Interviewer: The target is a SnoaL-like domain-containing protein from Pelagibacterium: MKTKITLSGECGNSPKNAFAEKVAVAVLTSDAEMLTQTLTGDCVVAFPDGREARGVEAALAAIAELGAAPEALTITHAITHGRVGAVNGTLVRAGKSVGFAFFLDFKNAKADSIAAIRLYRD

The starting binder is a nanobody: QVKLQQSGGGLVQPGGSLRLSCAASESLPNIYSMGWYRQAPGNQRELVATIKSSGNINYADSVKGRFTISRDNAKNTVYLQMNNLEPGDTAVYYCNLRPWRSPREMELYWGQGTQVTVSS

The predicted pose of the binder on its target:
Amino acid sequence: MKTKITLSGECGNSPKNAFAEKVAVAVLTSDAEMLTQTLTGDCVVAFPDGREARGVEAALAAIAELGAAPEALTITHAITHGRVGAVNGTLVRAGKSVGFAFFLDFKNAKADSIAAIRLYRD
Amino acid sequence: QVKLQQSGGGLVQPGGSLRLSCAASESLPNIYSMGWYRQAPGNQRELVATIKSSGNINYADSVKGRFTISRDNAKNTVYLQMNNLEPGDTAVYYCNLRPWRSPREMELYWGQGTQVTVSS
């Protein structure tokens, strides 16, 4: 099984933008190792259907329930400002292309860990 | 088409050992990470172990001290040595590989799954 992942190409010299991009990829491909290293212990992840997962274990479980890895994942934009990040793009699953967006709250201005994620999806 | 071939699973008694293997059907360049995940019936897929190209290794708390991940870069193969197996280790085990194709493009490959059953 293979997922083709295309990054934005706009995160050049911005480590925070690149980090936000990597987090979005990790969520959409269920990269539990990256997410375990990145989410704070009291993190909150909110999903388009209104569910919220609190804490790392619950967040990983709920992210895994988003379904199988997509056939393709394209990041269009990844931007950050202060303690907030936003990432958007498209993914293909079961032959259907859908748009997505994330808002990310960093624990602090260094943007080395994620306190909250809010996922939007078409 | 690249495929990940998994082997080494099976039935074992509690306290036993198994070694899982996962090999790419052809050479994959610039592999960033390799890993093992598992999924028991009725549960979600969970991390077991990962190893990055840097040599950094991460284990799930539930397997630390009992499982050992290793890789053979020349063969694009990742291994999982599982010792002191417990009934809670019963699951389908999946490997994955994350190669970079270019600075803006990576791929994620999953193996087909290997059943591990620990029962008395």
């Amino acid at each position: 099984m293979k997922t083709k992942i295309t990054l934005s190409g706009e995160c050049g010299n911005s480590p925070k933008n690149a980090f936000a991009e990597k987090v979005a990829v990790a969520v959409l491909t269920s990269d539990a190792e990256m997410l375990t290293q990145t989410l704070t212990g009291d993190c909150v992840v909110a999903f388009p259907d209104g569910r919220e997962a609190r804490g790392v274990e619950a967040a990983l479980a709920a992210i895994a329930e988003l379904g199988a890895a997509p056939e393709a994942l394209t990041i269009t934009h990844a931007i950050t400002h202060g303690r907030v990040g936003a990432v958007n793009g498209t993914l293909v699953r079961a032959g259907k292309s859908v748009g997505f967006a994330f808002f990310l709250d960093f624990k602090n201005a260094k943007a080395d860990s994620i306190a909250a994620i809010r996922l939007y999806r078409d | 088409q690249v495929k990940l071939q998994q082997s080494g699973g099976g039935l074992v008694q509690p306290g036993g050992s198994l070694r899982l293997s996962c090999a790419a059907s052809e050479s994959l360049p610039n592999i960033y990470s390799m890993g093992w995940y598992r999924q028991a019936p009725g549960n979600q897929r969970e991390l077991v172990a990962t190893i990055k190209s840097s040599g950094n290794i991460n284990y799930a708390d539930s397997v630390k001290g009992r499982f050992t991940i290793s890789r053979d870069n020349a063969k694009n193969t990742v291994y999982l040595q599982m010792n002191n197996l417990e009934p809670g280790d019963t699951a389908v085990y999946y490997c994955n590989l994350r190669p970079w194709r270019s600075p803006r493009e990576m791929e994620l490959y999953w193996g087909q799954g290997t059943q591990v059953t620990v029962s008395s």

Where do they meet?

Designer: At the target's N-terminal strand and a neighboring helical patch. The nanobody's CDR3 runs along the strand, with Arg104, Met106, Leu108 and framework Trp110 making backbone hydrogen bonds to target Leu7, Ile5, Thr3 and Met1, respectively. At the helical patch, binder Arg98 and Lys52 form salt bridges with target Asp31 and Glu33. Numbering is sequential, without an antibody scheme. All structures and binding effects here are computed, not measured.

Interviewer: Is R98L in CDR3 tolerated without loss of predicted affinity?

Designer: No, predicted affinity falls sharply. Arg98 hydrogen-bonds to target Thr29 as well as pairing with Asp31. A leucine side chain can do neither, which probably explains why the variant has no reliable pose.

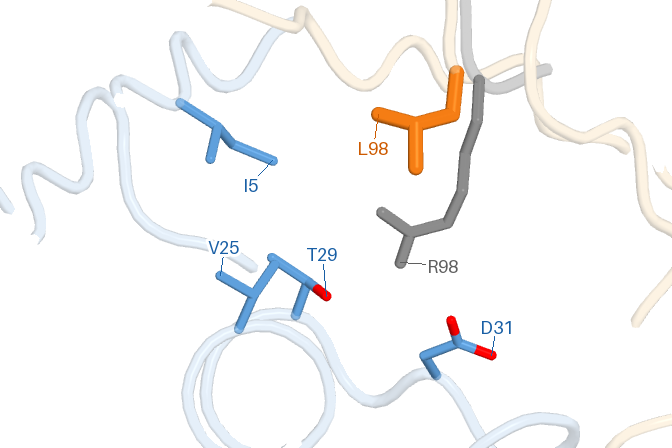
R98L near target Thr29 and Asp31, with the old side chain gray, the new one orange and target residues blue. The close-ups each come from a single predicted structure, whose polar contacts are dashed; the description keeps to bonds found in a majority of the models.

Interviewer: Does R98Y with M106L strengthen or weaken the modelled complex?

Designer: It weakens it greatly, leaving the pose uncertain. Tyrosine lacks the charge to pair with target Asp31, while branched leucine may fit differently where Met106 rests against target Ile5 and Leu7. Losing arginine could be enough, judging by R98L, but the effects aren't separated.

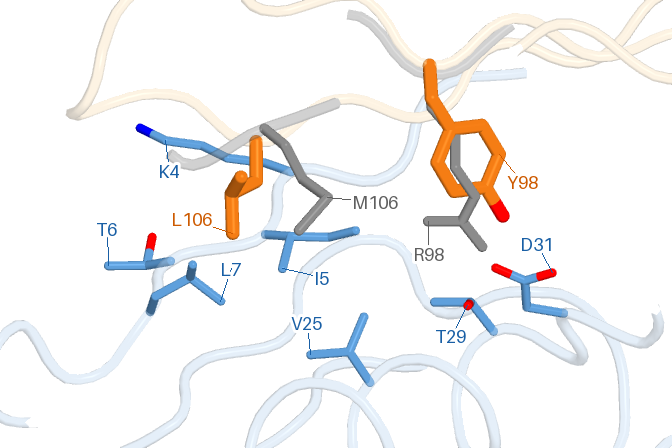
R98Y and M106L overlaid on the earlier pose, near target Ile5, Leu7, Thr29 and Asp31.

Interviewer: Is the L108V variant predicted to bind worse?

Designer: No, far better, and it becomes the baseline. Valine keeps the backbone bond to target Thr3 and the contact with Thr29. In the framework, Tyr37 gains hydrogen bonds to the backbone of target Ser30 and Ala32, and binder Gln44 reaches target Ala64. The smaller, strand-favoring side chain may let the nanobody settle more snugly.

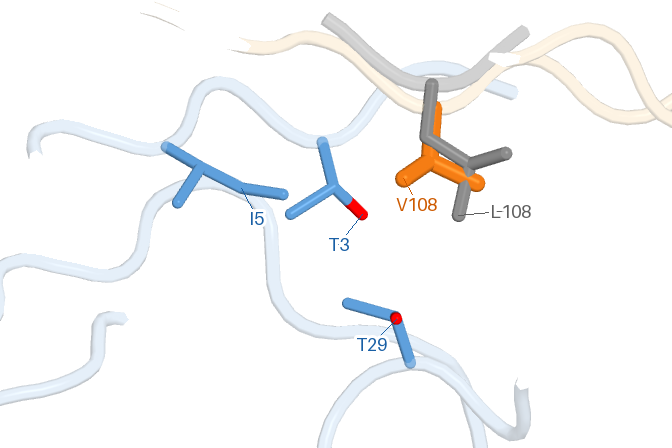
L108V beside target Thr3, Ile5 and Thr29.

Interviewer: Should I expect K52T with E107D to leave binding intact, or change it?

Designer: Expect a large change for the worse. In CDR2, Thr52 loses the salt bridge to target Glu33. In CDR3, Asp107 retains glutamate's bridge to target Lys2, but binder Arg101 now lies near the like-charged target Lys2 and Lys4, and binder Met106 leaves target Leu7. Either mutation could contribute.

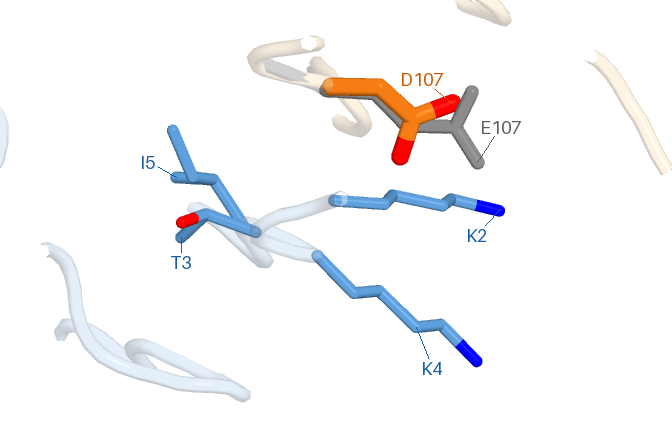
E107D beside target Lys2 and Lys4.

Interviewer: Can the binder take R104I and Y109P without losing predicted affinity?

Designer: No, it loses a great deal, and no dependable pose emerges. Arg104 normally hydrogen-bonds to the backbone of target Leu7 and Ser8, while binder Tyr109 lies against target Lys2. Isoleucine has no polar side chain and proline can distort a strand, so both may disturb CDR3's pairing.

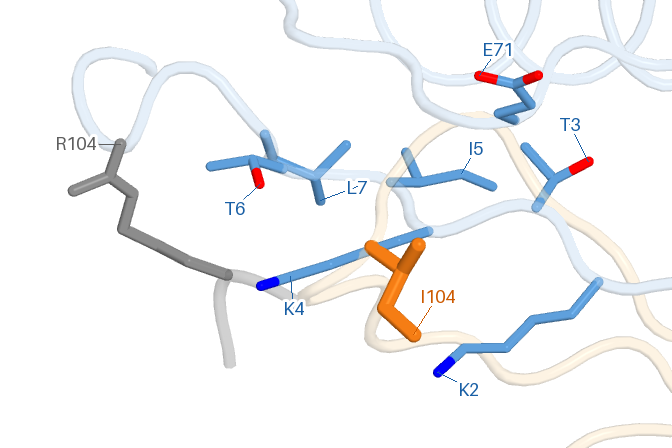
R104I overlaid on the earlier pose, near target Ile5, Thr6 and Leu7.

Interviewer: Do K52R and M106Y strengthen or weaken the complex?

Designer: They are predicted to strengthen it, and both join the baseline. Arg52 preserves the bridge to target Glu33. Tyr106 keeps the backbone bond to target Ile5 and still covers Ile5 and Leu7, perhaps more fully. Binder Trp100 loses its contact with target Leu7, and binder Arg104 its bond to target Ser8. The contacts don't explain the gain or show which mutation supplies it.

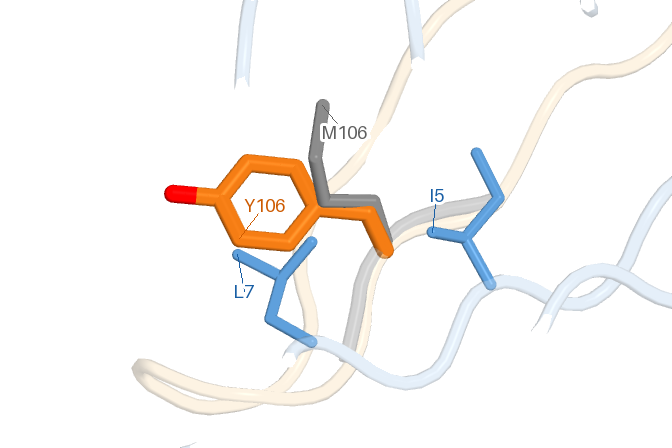
M106Y beside target Ile5 and Leu7.

Interviewer: Is a variant with E105H and V108L going to bind worse?

Designer: Yes, far worse in the prediction, with no trustworthy pose. Binder Glu105, initially paired with target Lys4, only grazes target Ile5 in this baseline. Restoring leucine beside target Thr29 undoes a favorable mutation, making it a likely culprit, though histidine may also cost something.

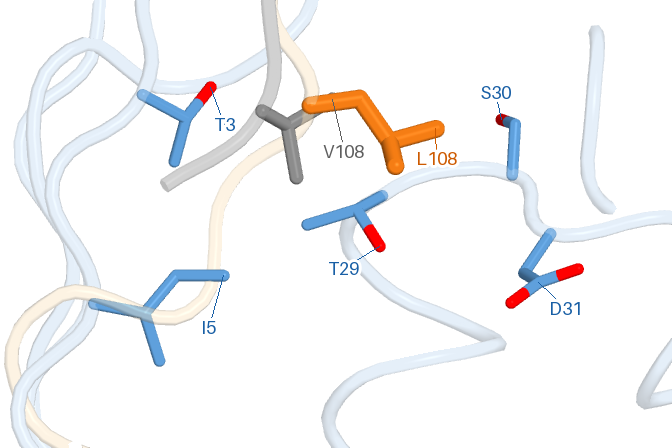
V108L overlaid on the earlier pose, near target Thr3, Ile5 and Thr29.

Interviewer: Would you expect Y106E with V108I to preserve binding or alter it?

Designer: Predicted binding gets much worse, and the binder can't be placed with confidence. Glutamate would put a charge where Tyr106 meets the target's hydrophobic Ile5 and Leu7. Isoleucine adds bulk beside target Thr29. Either is a plausible cause.

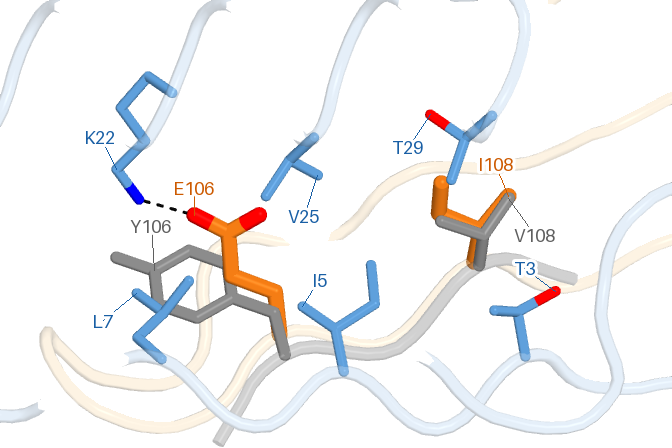
Y106E and V108I near target Thr3, Ile5, Leu7 and Thr29.

Interviewer: Are E105K and Y106F tolerated together?

Designer: No, computed affinity drops steeply and the pose becomes unreliable. Phenylalanine retains the ring that meets target Ile5 and Leu7, removing only the hydroxyl. Lysine reverses a charge near a target strand carrying Lys2 and Lys4. Repulsion is possible, but Glu105's marginal contact doesn't establish it.

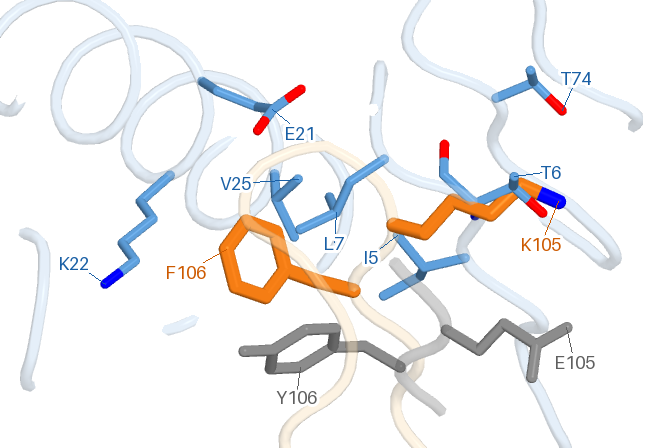
E105K and Y106F overlaid on the earlier pose, near target Ile5, Thr6 and Leu7.

Interviewer: Does P103I with V108P make the modelled complex stronger or weaker?

Designer: Much weaker, with no convincing pose. Pro103 in CDR3 only brushes target Leu7, whereas Val108 pairs its backbone with target Thr3. Proline at 108 lacks an amide hydrogen and probably disrupts that pairing. Removing Pro103 could also reshape the loop.

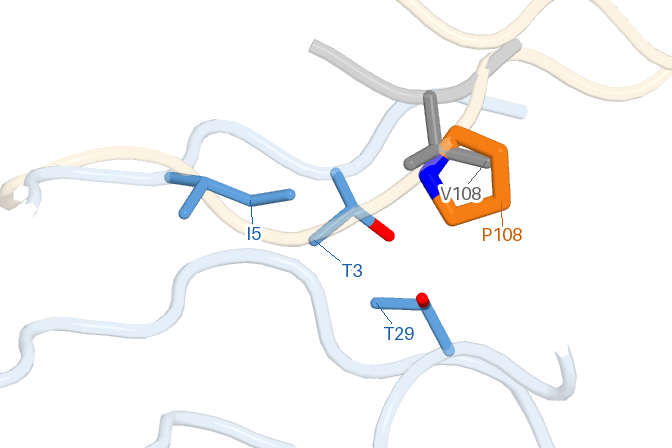
V108P overlaid on the earlier pose, near target Thr3, Ile5 and Thr29.

Interviewer: Is the R98G variant expected to bind worse?

Designer: Yes, far worse, and its placement is uncertain. In this baseline, Arg98 hydrogen-bonds to both the backbone and side chain of target Thr29 and bridges to Asp31. Glycine has no side chain to do this and may also loosen the loop.

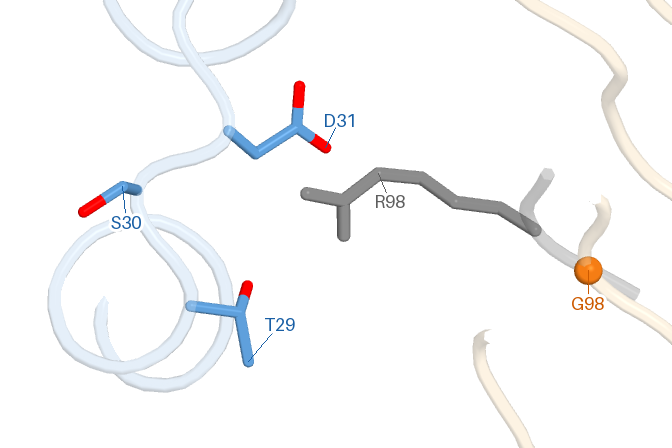
R98G beside target Thr29, Ser30 and Asp31.

Interviewer: Should I expect R52K with R98L to leave binding intact, or change it?

Designer: Expect it to worsen greatly, without a reliable pose. Lysine at 52 pairs with target Glu33 in earlier designs, as arginine does here. Suspicion falls mainly on R98L, which removes the polar partner of target Thr29 and Asp31 and is damaging alone in the starting design.

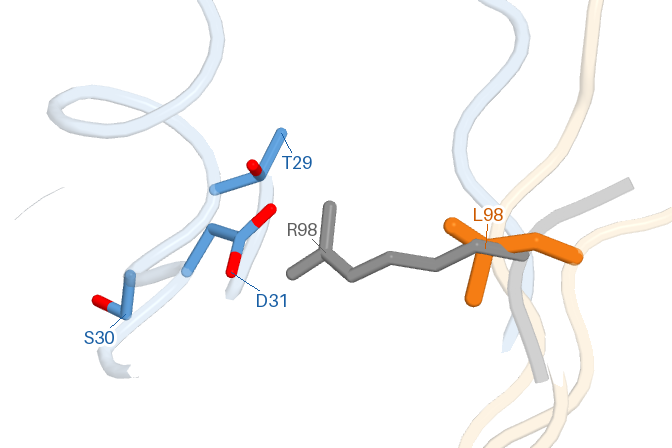
R98L beside target Thr29, Ser30 and Asp31.

Interviewer: Are I57T and N58F in CDR2 tolerated without loss of affinity?

Designer: Yes, predicted affinity even improves, and both enter the baseline. Asn58 rests against target Glu33, and Phe58 extends that contact to target Thr36. Neither residue at 57 touches the target consistently. The ring's broader packing is a plausible explanation, although Thr57 could help indirectly.

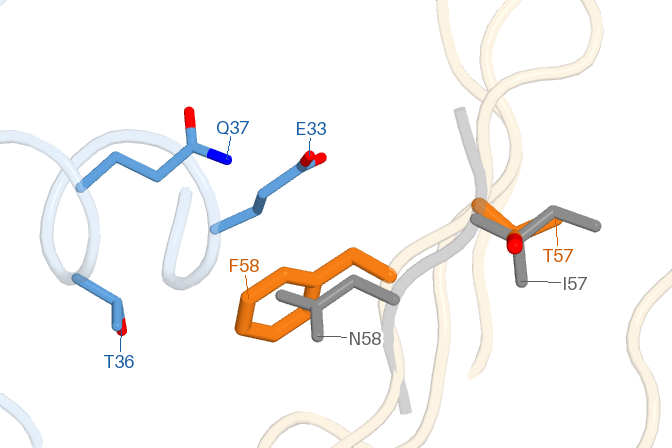
I57T and N58F near target Glu33, Thr36 and Gln37.

Interviewer: Does Y109L strengthen or weaken the predicted complex?

Designer: It weakens it greatly. Leucine still touches target Lys2, and binder Trp100 even regains target Leu7, so the contacts don't account for the loss. Tyrosine's flat ring may suit lysine's long, positively charged side chain better.

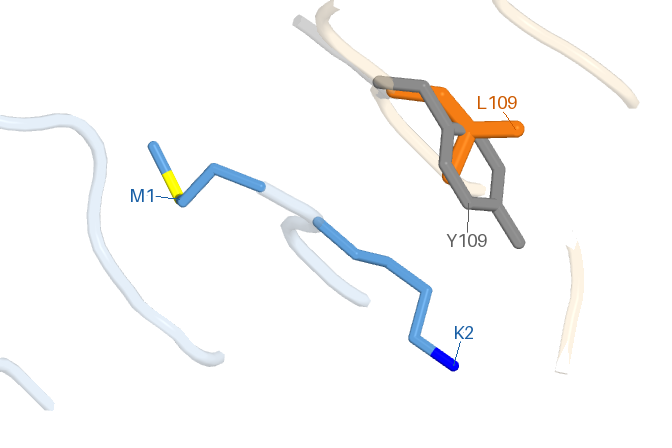
Y109L beside target Met1 and Lys2.

Interviewer: Is the T50Y variant going to bind worse?

Designer: Yes, it is predicted to be far worse. Thr50 in CDR2 hydrogen-bonds to target Glu33. Tyrosine still touches that glutamate but bonds to target Gln37 instead, and binder Phe58 loses its Glu33 contact. The larger ring probably crowds this patch.

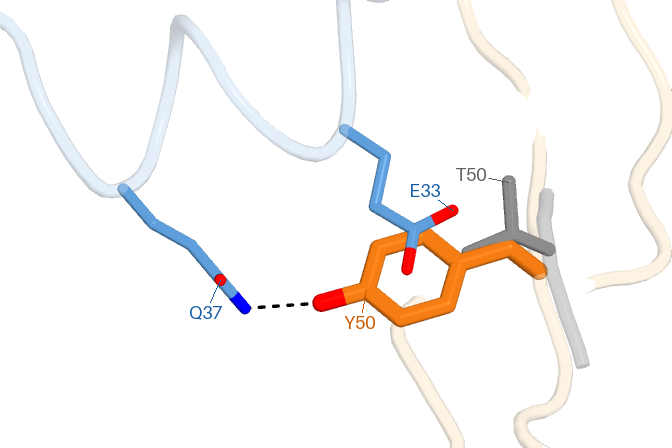
T50Y beside target Glu33 and Gln37.

Interviewer: Should I expect Y109W to preserve binding or change it?

Designer: Expect a change for the worse, though smaller than with leucine. Tryptophan lies against target Lys2 as tyrosine does, so the contacts leave this unexplained. An aromatic ring may help here, with tyrosine's size or hydroxyl fitting better.

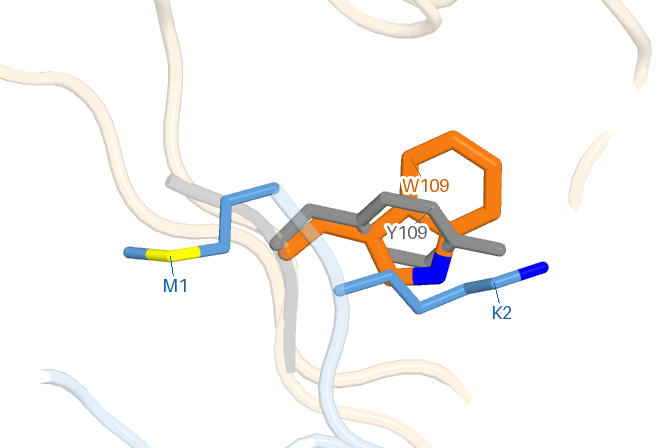
Y109W beside target Met1 and Lys2.

Interviewer: Is F58I tolerated without loss of predicted affinity?

Designer: No, predicted affinity falls. Isoleucine keeps contact with target Glu33 but trades target Thr36 for Gln37, while the binder's Ser33 gains a hydrogen bond to target Glu33. That suggests phenylalanine's shape and reach toward Thr36 matter beyond hydrophobicity alone.

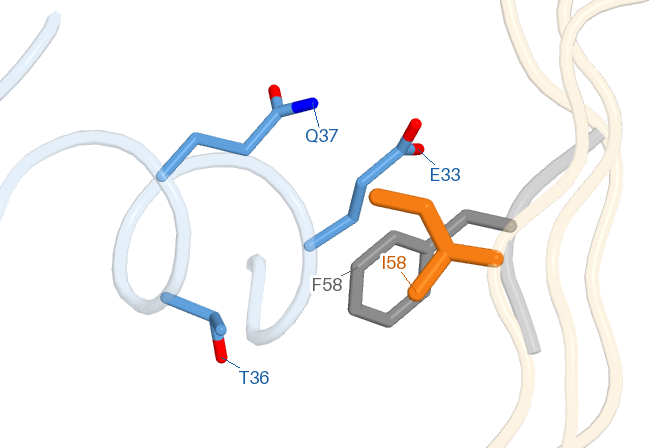
F58I beside target Glu33, Thr36 and Gln37.

Interviewer: Which design comes out best overall?

Designer: The one carrying K52R, I57T, N58F, M106Y and L108V. It has a confidently modelled interface and is predicted to bind far better than the start. Its sequence is: QVKLQQSGGGLVQPGGSLRLSCAASESLPNIYSMGWYRQAPGNQRELVATIRSSGNTFYADSVKGRFTISRDNAKNTVYLQMNNLEPGDTAVYYCNLRPWRSPREYEVYWGQGTQVTVSS

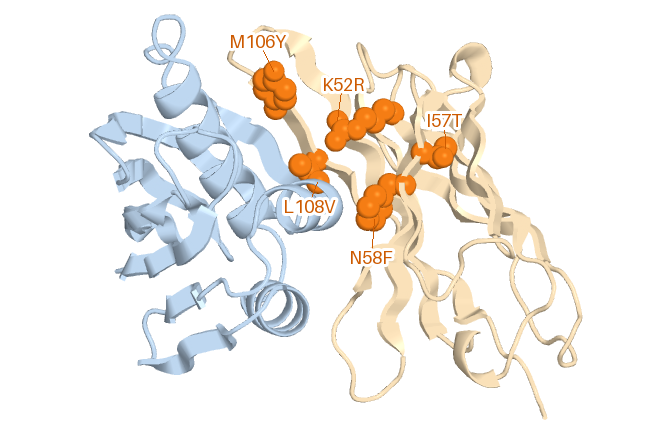
The final complex, with the target pale blue, the binder pale orange and side chains that differ from the start as orange spheres.

Interviewer: So what does this target want from a binder?

Designer: The predictions favor a CDR3 that pairs with the target's N-terminal strand through the backbone at binder positions 104, 106 and 108, continuing into framework Trp110. They favor Tyr106 over target Ile5 and Leu7, compact Val108 against target Thr29, and Glu107 and Tyr109 beside target Lys2.

At the acidic helical patch, they favor Arg98 for target Thr29 and Asp31, and a positive residue at 52 for target Glu33. Small, polar Thr50 also meets that glutamate, and aromatic Phe58 spans it and target Thr36.

They argue against replacing binder Arg98 or Tyr109, adding bulk at 50 or 108, and removing the ring at 58. Prolines in the pairing strand, a negative charge at 106 and replacements for Glu105 also look risky, though that evidence comes only from paired mutations.